# Tuning a minibinder against a bacterial HTH deoR-type protein

The target is a bacterial HTH deoR-type domain-containing protein.

Target sequence: MTGTERRTKIVELIQNSEKPLSGTALAKQCDVSRQVIVQDIALIRASGYDIISTNRGYIIQEPLVRERVFKVNHTDEQLEEELYSIIDLGGTVVNVMVNHRVYGHMEAELRINSRRKVEAFMEDIRSGKSSPLKNITSNYHYHKVAADSEETLDLIEEALRQKHFLVS

Starting minibinder sequence: DNELAKFMLIFILGGMNSAKTFRFFYNLAKRLADEFGGDPELQRVVRLVEEGEDESVRKAAFMLYNLAREDPRMRRAFYRIKRELSQ

Structure prediction before any mutation:
């Protein structure tokens, strides 16, 4: 088992445990010394995990994710601007949802959190456009948006409102 | 089925204004209706797309989504035909 494979195992063990895991317990499960586990924890922290040392052992603190559903309406030309407004403020567009009174609900997970992903999504929508035969005048839909705080979601909501995309 | 929903939502949210994307959707619906020739709902989907009005086309997308979601045979045919038309 390589050091990289062992550190992956350590993260999985801590994440899946209902209780803090001691260095001794991790050492036993990984068949290494406790000193190796201490070094591994340091490397795991350096790689970006928020590992907390407690008197009872190690835990990984999951980032708090706040979510809010926005009902929006805009033209298809304005869709890219909407998505950029959300991600540039630190939001993730988790999904897109459309409802029909008779035919029900349609939802797709997107997880758009970067300009590159927005561009890829827009390319899927706009490929082959050649002439302005017909414009979509309105596209009522919903997005679940995730962010690291309610304050970020408030900023996103205000941006969507100022651009007149938000339906309230 | 996330890919089925994503395809239909991309079409509804802007794709139906692209002549290429609209033609792709129409050909897909037509091929499905031909393969399932006894299915009156697929025939109705094709007629709604042929009408071309925004609401008719959105209705067609919802109907096709529900049909393919609920019938594994139709869903498999949907993906096969989609691949064939993408070549």

Every structure and binding verdict here comes from a prediction of the interface and its quality, with no experiment behind it.

1. Tighter or looser predicted binding after the binder edit N66->Y? Neither, really. In helix 4, the binder's N66 hydrogen bonds to the backbone of target Y103, while tyrosine bonds to the backbone of target H105. Elsewhere, binder L13 picks up target V98 and binder F62 lets go of target H100. It looks like an even trade, and the starting sequence remains the working design.

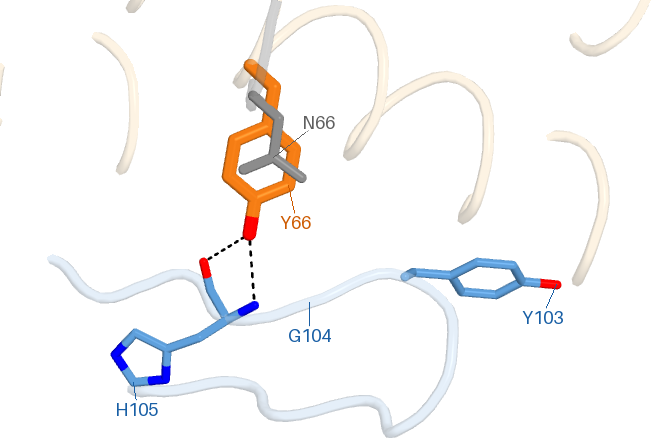
N66->Y beside target Y103, G104 and H105, with the old side chain in gray, the new one in orange and target residues in blue. The close-ups each come from a single predicted structure, whose polar contacts are dashed; the description keeps to bonds found in a majority of the models.

2. Is the N2->F variant predicted to bind less or more avidly than the working design? Far less avidly. At the start of helix 1, the binder's N2 rests against target A108 and E109 and hydrogen bonds to the E109 backbone. With phenylalanine, the binder cannot be placed reliably on the target. The site probably suits a small polar side chain better than a bulky ring that cannot make that bond, and N2 stays.

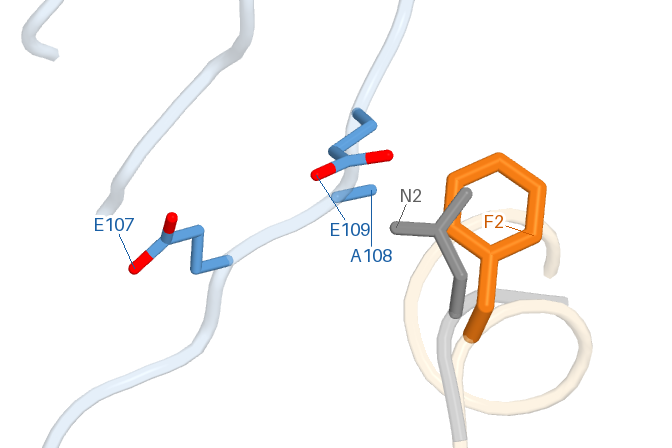
N2->F beside target E107, A108 and E109.

3. Is the L9->I variant expected to be worse at binding than the working design? No, it is better. The binder's L9, in helix 1, lies across target strand residues V96, V98, M106, E107 and A108, and isoleucine keeps all but A108. The contacts alone don't explain the gain, though a side chain that branches nearer the backbone may fit this largely hydrophobic patch more neatly. I9 joins the working design.

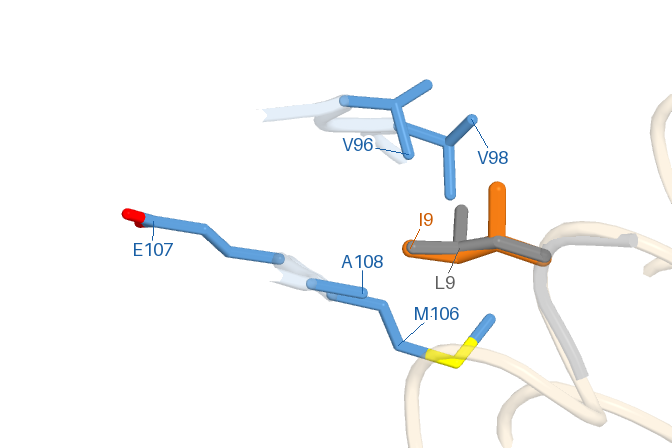
L9->I among target V96, V98, M106, E107 and A108.

4. With G52->E, is modelled binding tightened or loosened? Tightened, by the look of it. The binder's G52 sits in a loop with no consistent hold on the target, whereas E52 makes a backbone-to-backbone hydrogen bond with target K134. Binder M16 also gains target S131 and L133, and binder F22 meets target P132. Since the bond to K134 doesn't use the glutamate's charge, the benefit may come from steadying a flexible loop in a useful shape. E52 is carried forward.

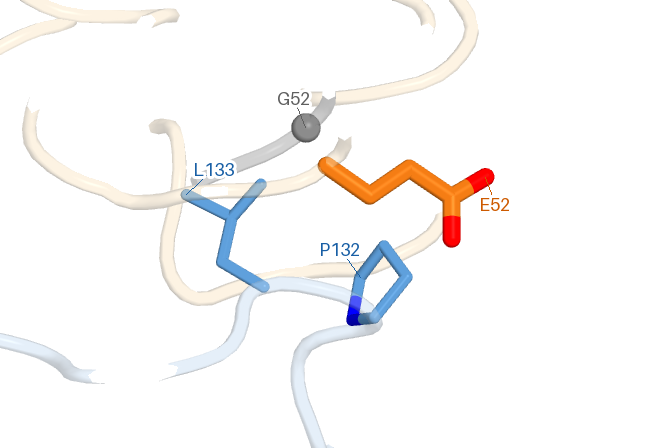
G52->E near target P132 and L133.

5. Would the binder be expected to bind better or worse after F62->S? Worse, apparently. From helix 4, the binder's F62 spreads its ring over target V98, N99, H100 and the stretch from Y103 to M106. Serine reaches only Y103, touching it and hydrogen bonding to its backbone. That bond and a new contact between binder S18 and target S127 seem poor compensation for so much lost packing, so F62 stays.

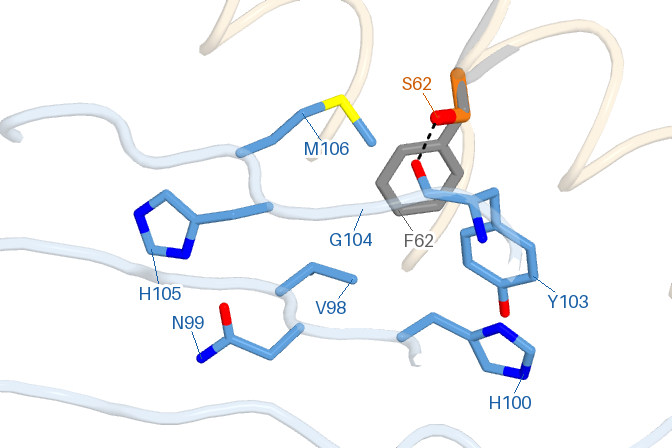
F62->S with target V98 to H100 and Y103 to M106.

6. Tighter or looser predicted binding after N17->T and R58->H together? About the same. In a binder loop, T17 keeps the hydrogen bond to target D76 but drops a backbone bond to target S131, which binder G15 now engages. In helix 4, R58's hydrogen bonds to target S138 and N139 give way to a histidine that only grazes target Y103. Binder D54 also loses its bonds to target T137, while binder M16 gains target N139. The changes may offset each other, and neither edit is kept.

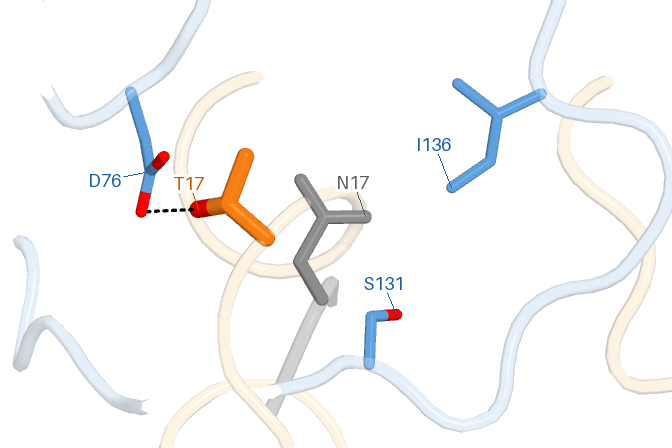
N17->T with target D76, S131 and I136.

7. Does the D54->Y variant bind less or more avidly than the working design in the prediction? More avidly. In helix 4, both the old and new binder residues make a backbone-to-backbone hydrogen bond with target K134 and lean on target I136. Tyrosine gives up the aspartate's hydrogen bonds to target T137, while binder R58 gains one to the backbone of target N99. A ring is plausibly a better neighbor for hydrophobic I136 than a charged group is. Y54 enters the working design.

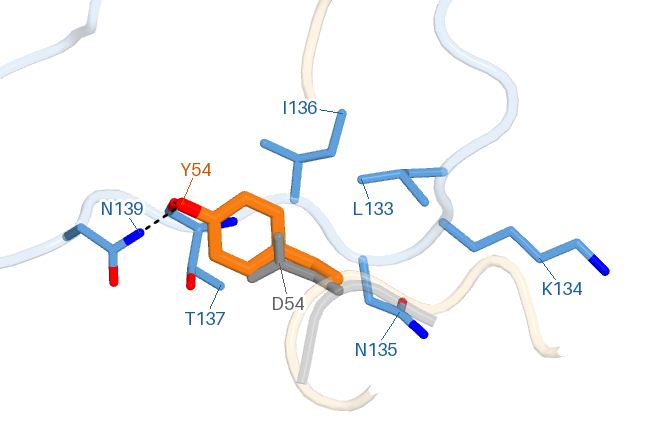
D54->Y along target L133 to T137 and N139.

8. Is the V57->Y variant predicted to be worse at binding than the working design? Yes, it is worse. The binder's V57, in helix 4, touches target L133, and so does tyrosine. However, binder M16 trades L133 for target N139, and binder I9 loses target A108, which it reaches in the working design. Binder G15 gains a backbone hydrogen bond to target S131. The larger ring may crowd its neighbors around L133, and V57 is retained.

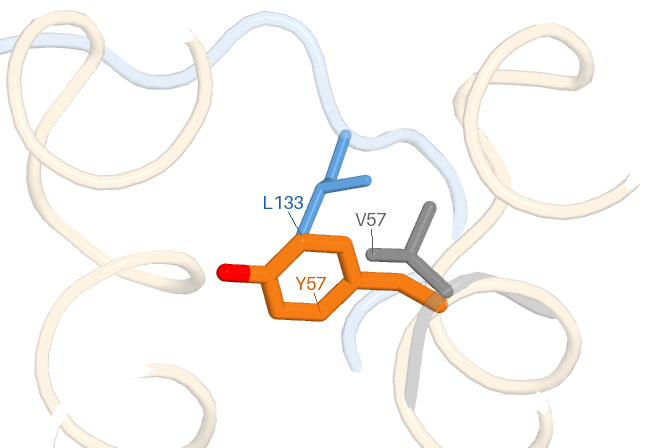
V57->Y next to target L133.

9. With F62->S, now on the design carrying Y54, is computed binding tightened or loosened? Loosened, it seems. As in round 5, the binder's broad contact with the target surface from V98 to M106 shrinks to Y103 alone, this time without the hydrogen bond. A new salt bridge between binder E53 and target K134 doesn't make up the difference. The ring appears to matter in both backgrounds, and it stays.

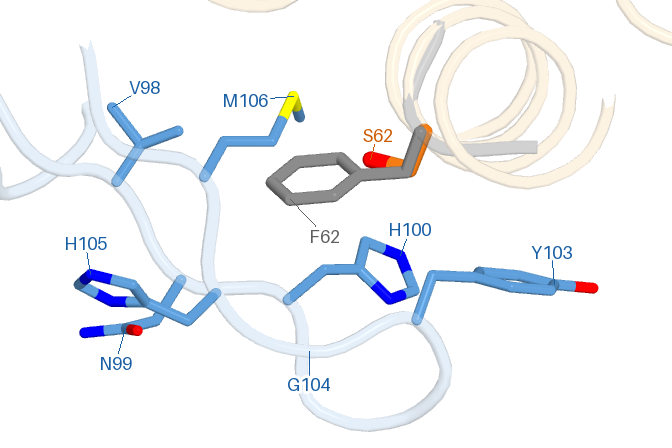
F62->S beside target residues including V98, H100, Y103 and M106.

10. Would predicted binding be better or worse after I9->V? Neither, it should be similar. The shorter valine in the binder's helix 1 holds on to target V96, M106 and A108 but no longer reaches V98 or E107. Binder N2 and K6 lose target A108, while binder L13, A19 and F22 gain target L79, K129 and S131, respectively. Valine branches at the same point as isoleucine, which may be why it serves about as well. The working design keeps I9.

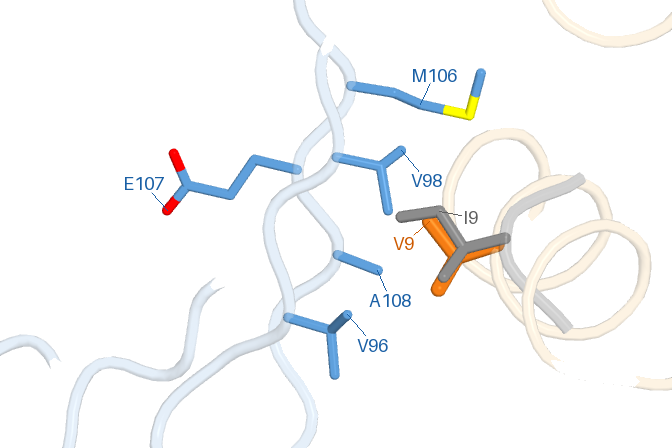
I9->V with target V96, V98 and M106 to A108.

11. Tighter or looser modelled binding after E52->F? Much looser. The binder's loop residue E52 sits against target P132 and shares a backbone hydrogen bond with target K134. Phenylalanine finds no lasting partner, and the binder shifts on the target. It has the same backbone groups as glutamate, so simply replacing glycine is evidently not enough. Perhaps a polar side chain helps hold the loop where the bond can form. E52 stays.

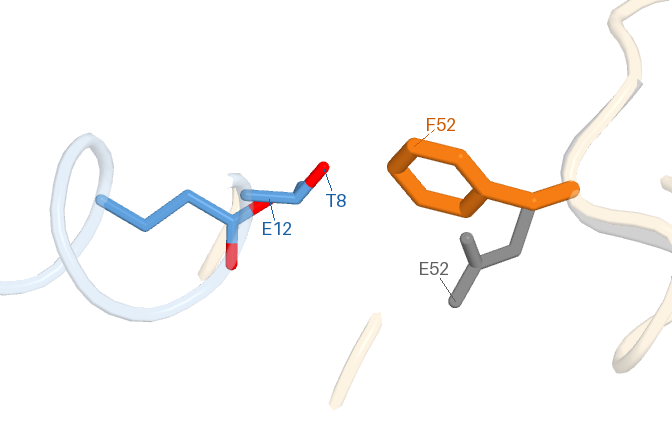
E52->F with target T8 and E12, the old binder laid onto the new pose.

12. Is the I9->F variant expected to bind less or more avidly than the working design? Far less avidly. The binder's I9 nestles among target V96, V98 and M106 to A108, but phenylalanine leaves no trustworthy arrangement of the complex. Together with the leucine and valine results, this suggests a space that suits compact, branched side chains and has too little room for a ring. I9 is kept.

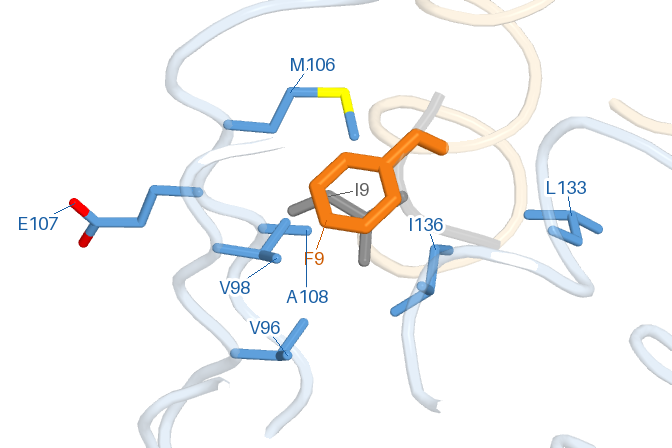
I9->F with target V96, V98, M106 to A108, L133 and I136.

13. Is the F62->N variant computed to be worse at binding than the working design? Yes, it is worse. Asparagine in the binder's helix 4 touches target Y103 and hydrogen bonds to its backbone, but abandons the rest of the ring's footprint, including target V98 and M106. Binder E53 again gains a salt bridge to target K134. Like serine, asparagine is probably too small and polar to cover this surface, so F62 remains.

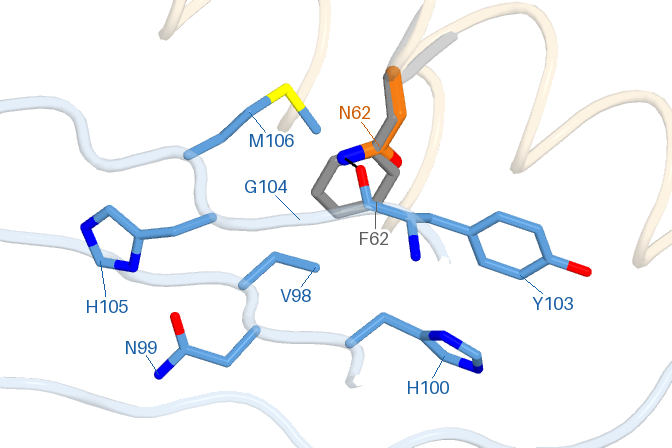
F62->N with target V98 to H100 and Y103 to M106.

14. With N2->W, is predicted binding tightened or loosened? Loosened, and by a lot. The binder's N2 fits against target A108 and E109 and bonds to the E109 backbone, while the tryptophan variant has no dependable placement from which to read contacts. This echoes the phenylalanine in round 2 and suggests that this end of helix 1 tolerates large aromatics poorly. The edit is dropped.

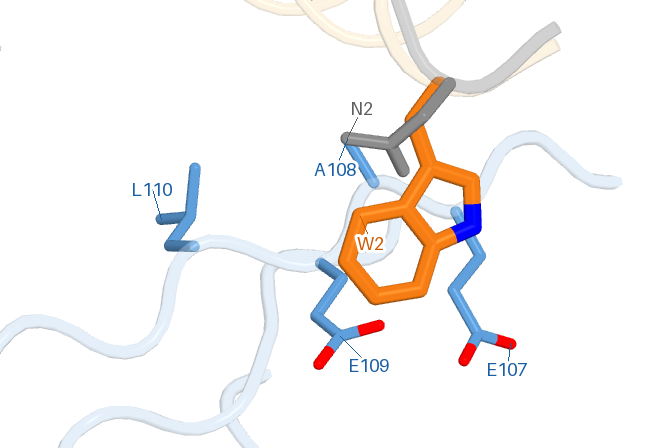
N2->W with target E107 to L110, the variant laid onto the earlier design's pose.

15. Would the binder be predicted to bind better or worse after I10->T and K59->A together? Better. In helix 1, T10 keeps the isoleucine's contacts with target F121 and I125 but not D124. In helix 4, A59 keeps the lysine's contact with target Y103 but not H100. Nothing is gained in the contacts to explain the result. Smaller side chains may let the helices settle more comfortably, but neither edit can be credited alone. Both go into the working design.

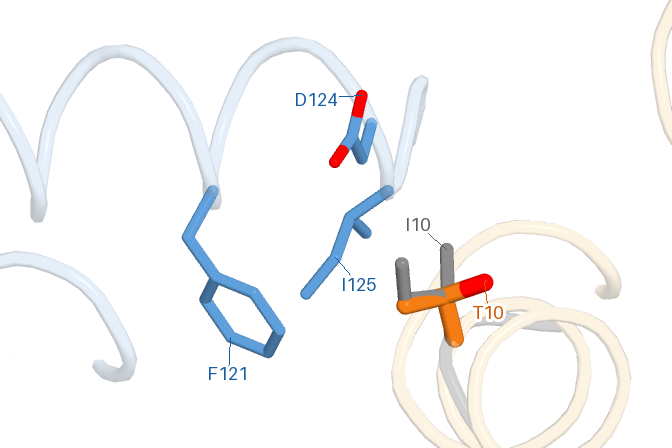
I10->T beside target F121, D124 and I125.

16. Tighter or looser computed binding after K6->W? Looser. The binder's K6, in helix 1, lays its long side chain along target A108, L110 and F121 and ends in a salt bridge to target D124. Tryptophan keeps the packing but has no charge for the bridge. Binder T10 also loses target F121, although binder R44 gains a hydrogen bond to target Y103. Lysine likely suits this spot because it serves both the hydrophobic residues and the acid, and it stays.

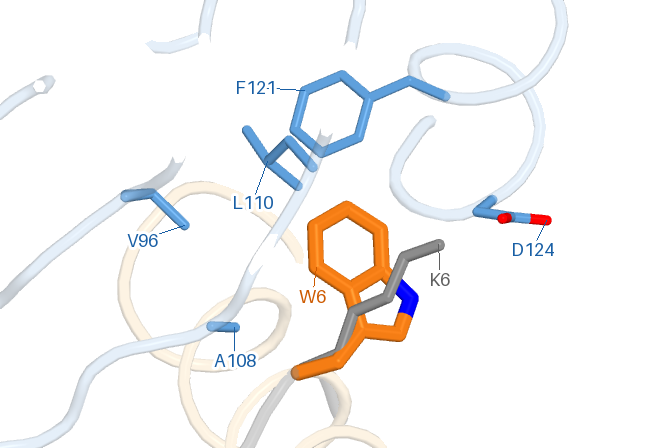
K6->W with target V96, A108, L110, F121 and D124.

17. Is the variant with L13->A and Y54->L predicted to bind less or more avidly than the working design? Much less avidly. In helix 1, the binder's L13 touches target H141 and hydrogen bonds through its backbone to target N139, whereas alanine merely brushes target D76 and I125. In helix 4, Y54's links to target K134, I136 and S138 are replaced by a leucine contact with T137. Binder I9 loses target A108, and binder R44 gains a bond to target Y103. Either edit could be responsible, and neither is kept.

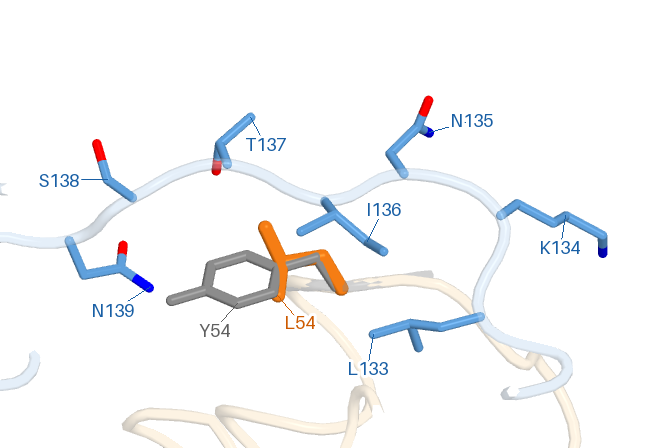
Y54->L along target L133 to N139.

18. Is the variant with S18->T and F62->Y expected to be worse at binding than the working design? No, it is about equivalent. The binder's loop residue T18 touches target S127 just as serine does. Y62 covers the phenylalanine's footprint except for target H105 and adds a hydrogen bond to the backbone of target N99. Binder N17 and A19 gain target I136 and K129, but binder L13, Y54 and R58 lose hydrogen bonds to target N139, S138 and N99, respectively. Retaining a ring probably preserves what matters at position 62, and the working design is unchanged.

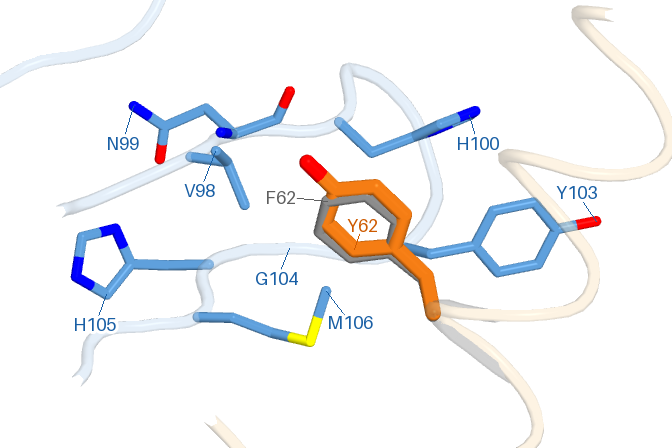
F62->Y with target V98 to H100 and Y103 to M106.

The best design overall comes from round 15 and carries L9->I, I10->T, G52->E, D54->Y and K59->A. It is predicted to bind far better than the start, with a confidently modelled interface.

Final sequence: DNELAKFMITFILGGMNSAKTFRFFYNLAKRLADEFGGDPELQRVVRLVEEEEYESVRAAAFMLYNLAREDPRMRRAFYRIKRELSQ

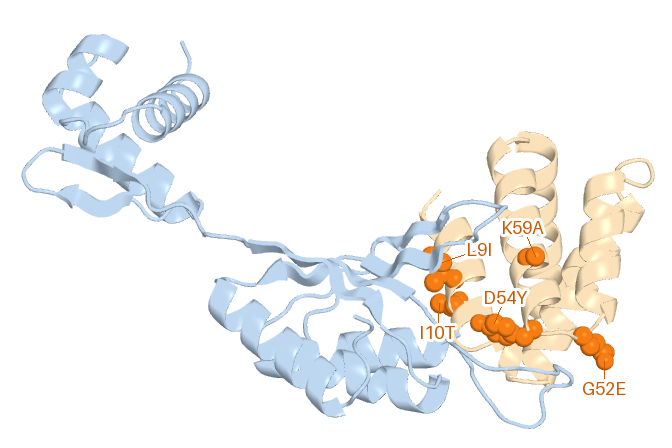
The whole final complex, with the target in pale blue, the binder in pale orange and the side chains that differ from the start as orange spheres.

So what does this target want from a binder? Along helix 1, the predictions favor a close fit. Binder position 9 does best with isoleucine or valine against the hydrophobic target strands around V96 and M106. Position 2 favors a small polar asparagine that can bond to the backbone of target E109, and position 6 a lysine that can lie along target L110 and F121 and pair with D124.

In helix 4, the predictions favor aromatics at particular spots: phenylalanine, or apparently tyrosine, at binder position 62 to cover target V98, Y103 and M106, and tyrosine at 54 beside target I136. In the preceding loop, glutamate at 52 supports a backbone bond to target K134. Binder L13 is worth keeping, and the smaller T10 and A59 are favored as a pair, though the evidence for these comes only from combined edits.

The predictions argue against the aromatic replacements tried at binder positions 2, 9 and 52 above all, and also those at 6 and 57. They also disfavor small polar residues at 62, where even a new hydrogen bond does not appear to replace a well-seated ring.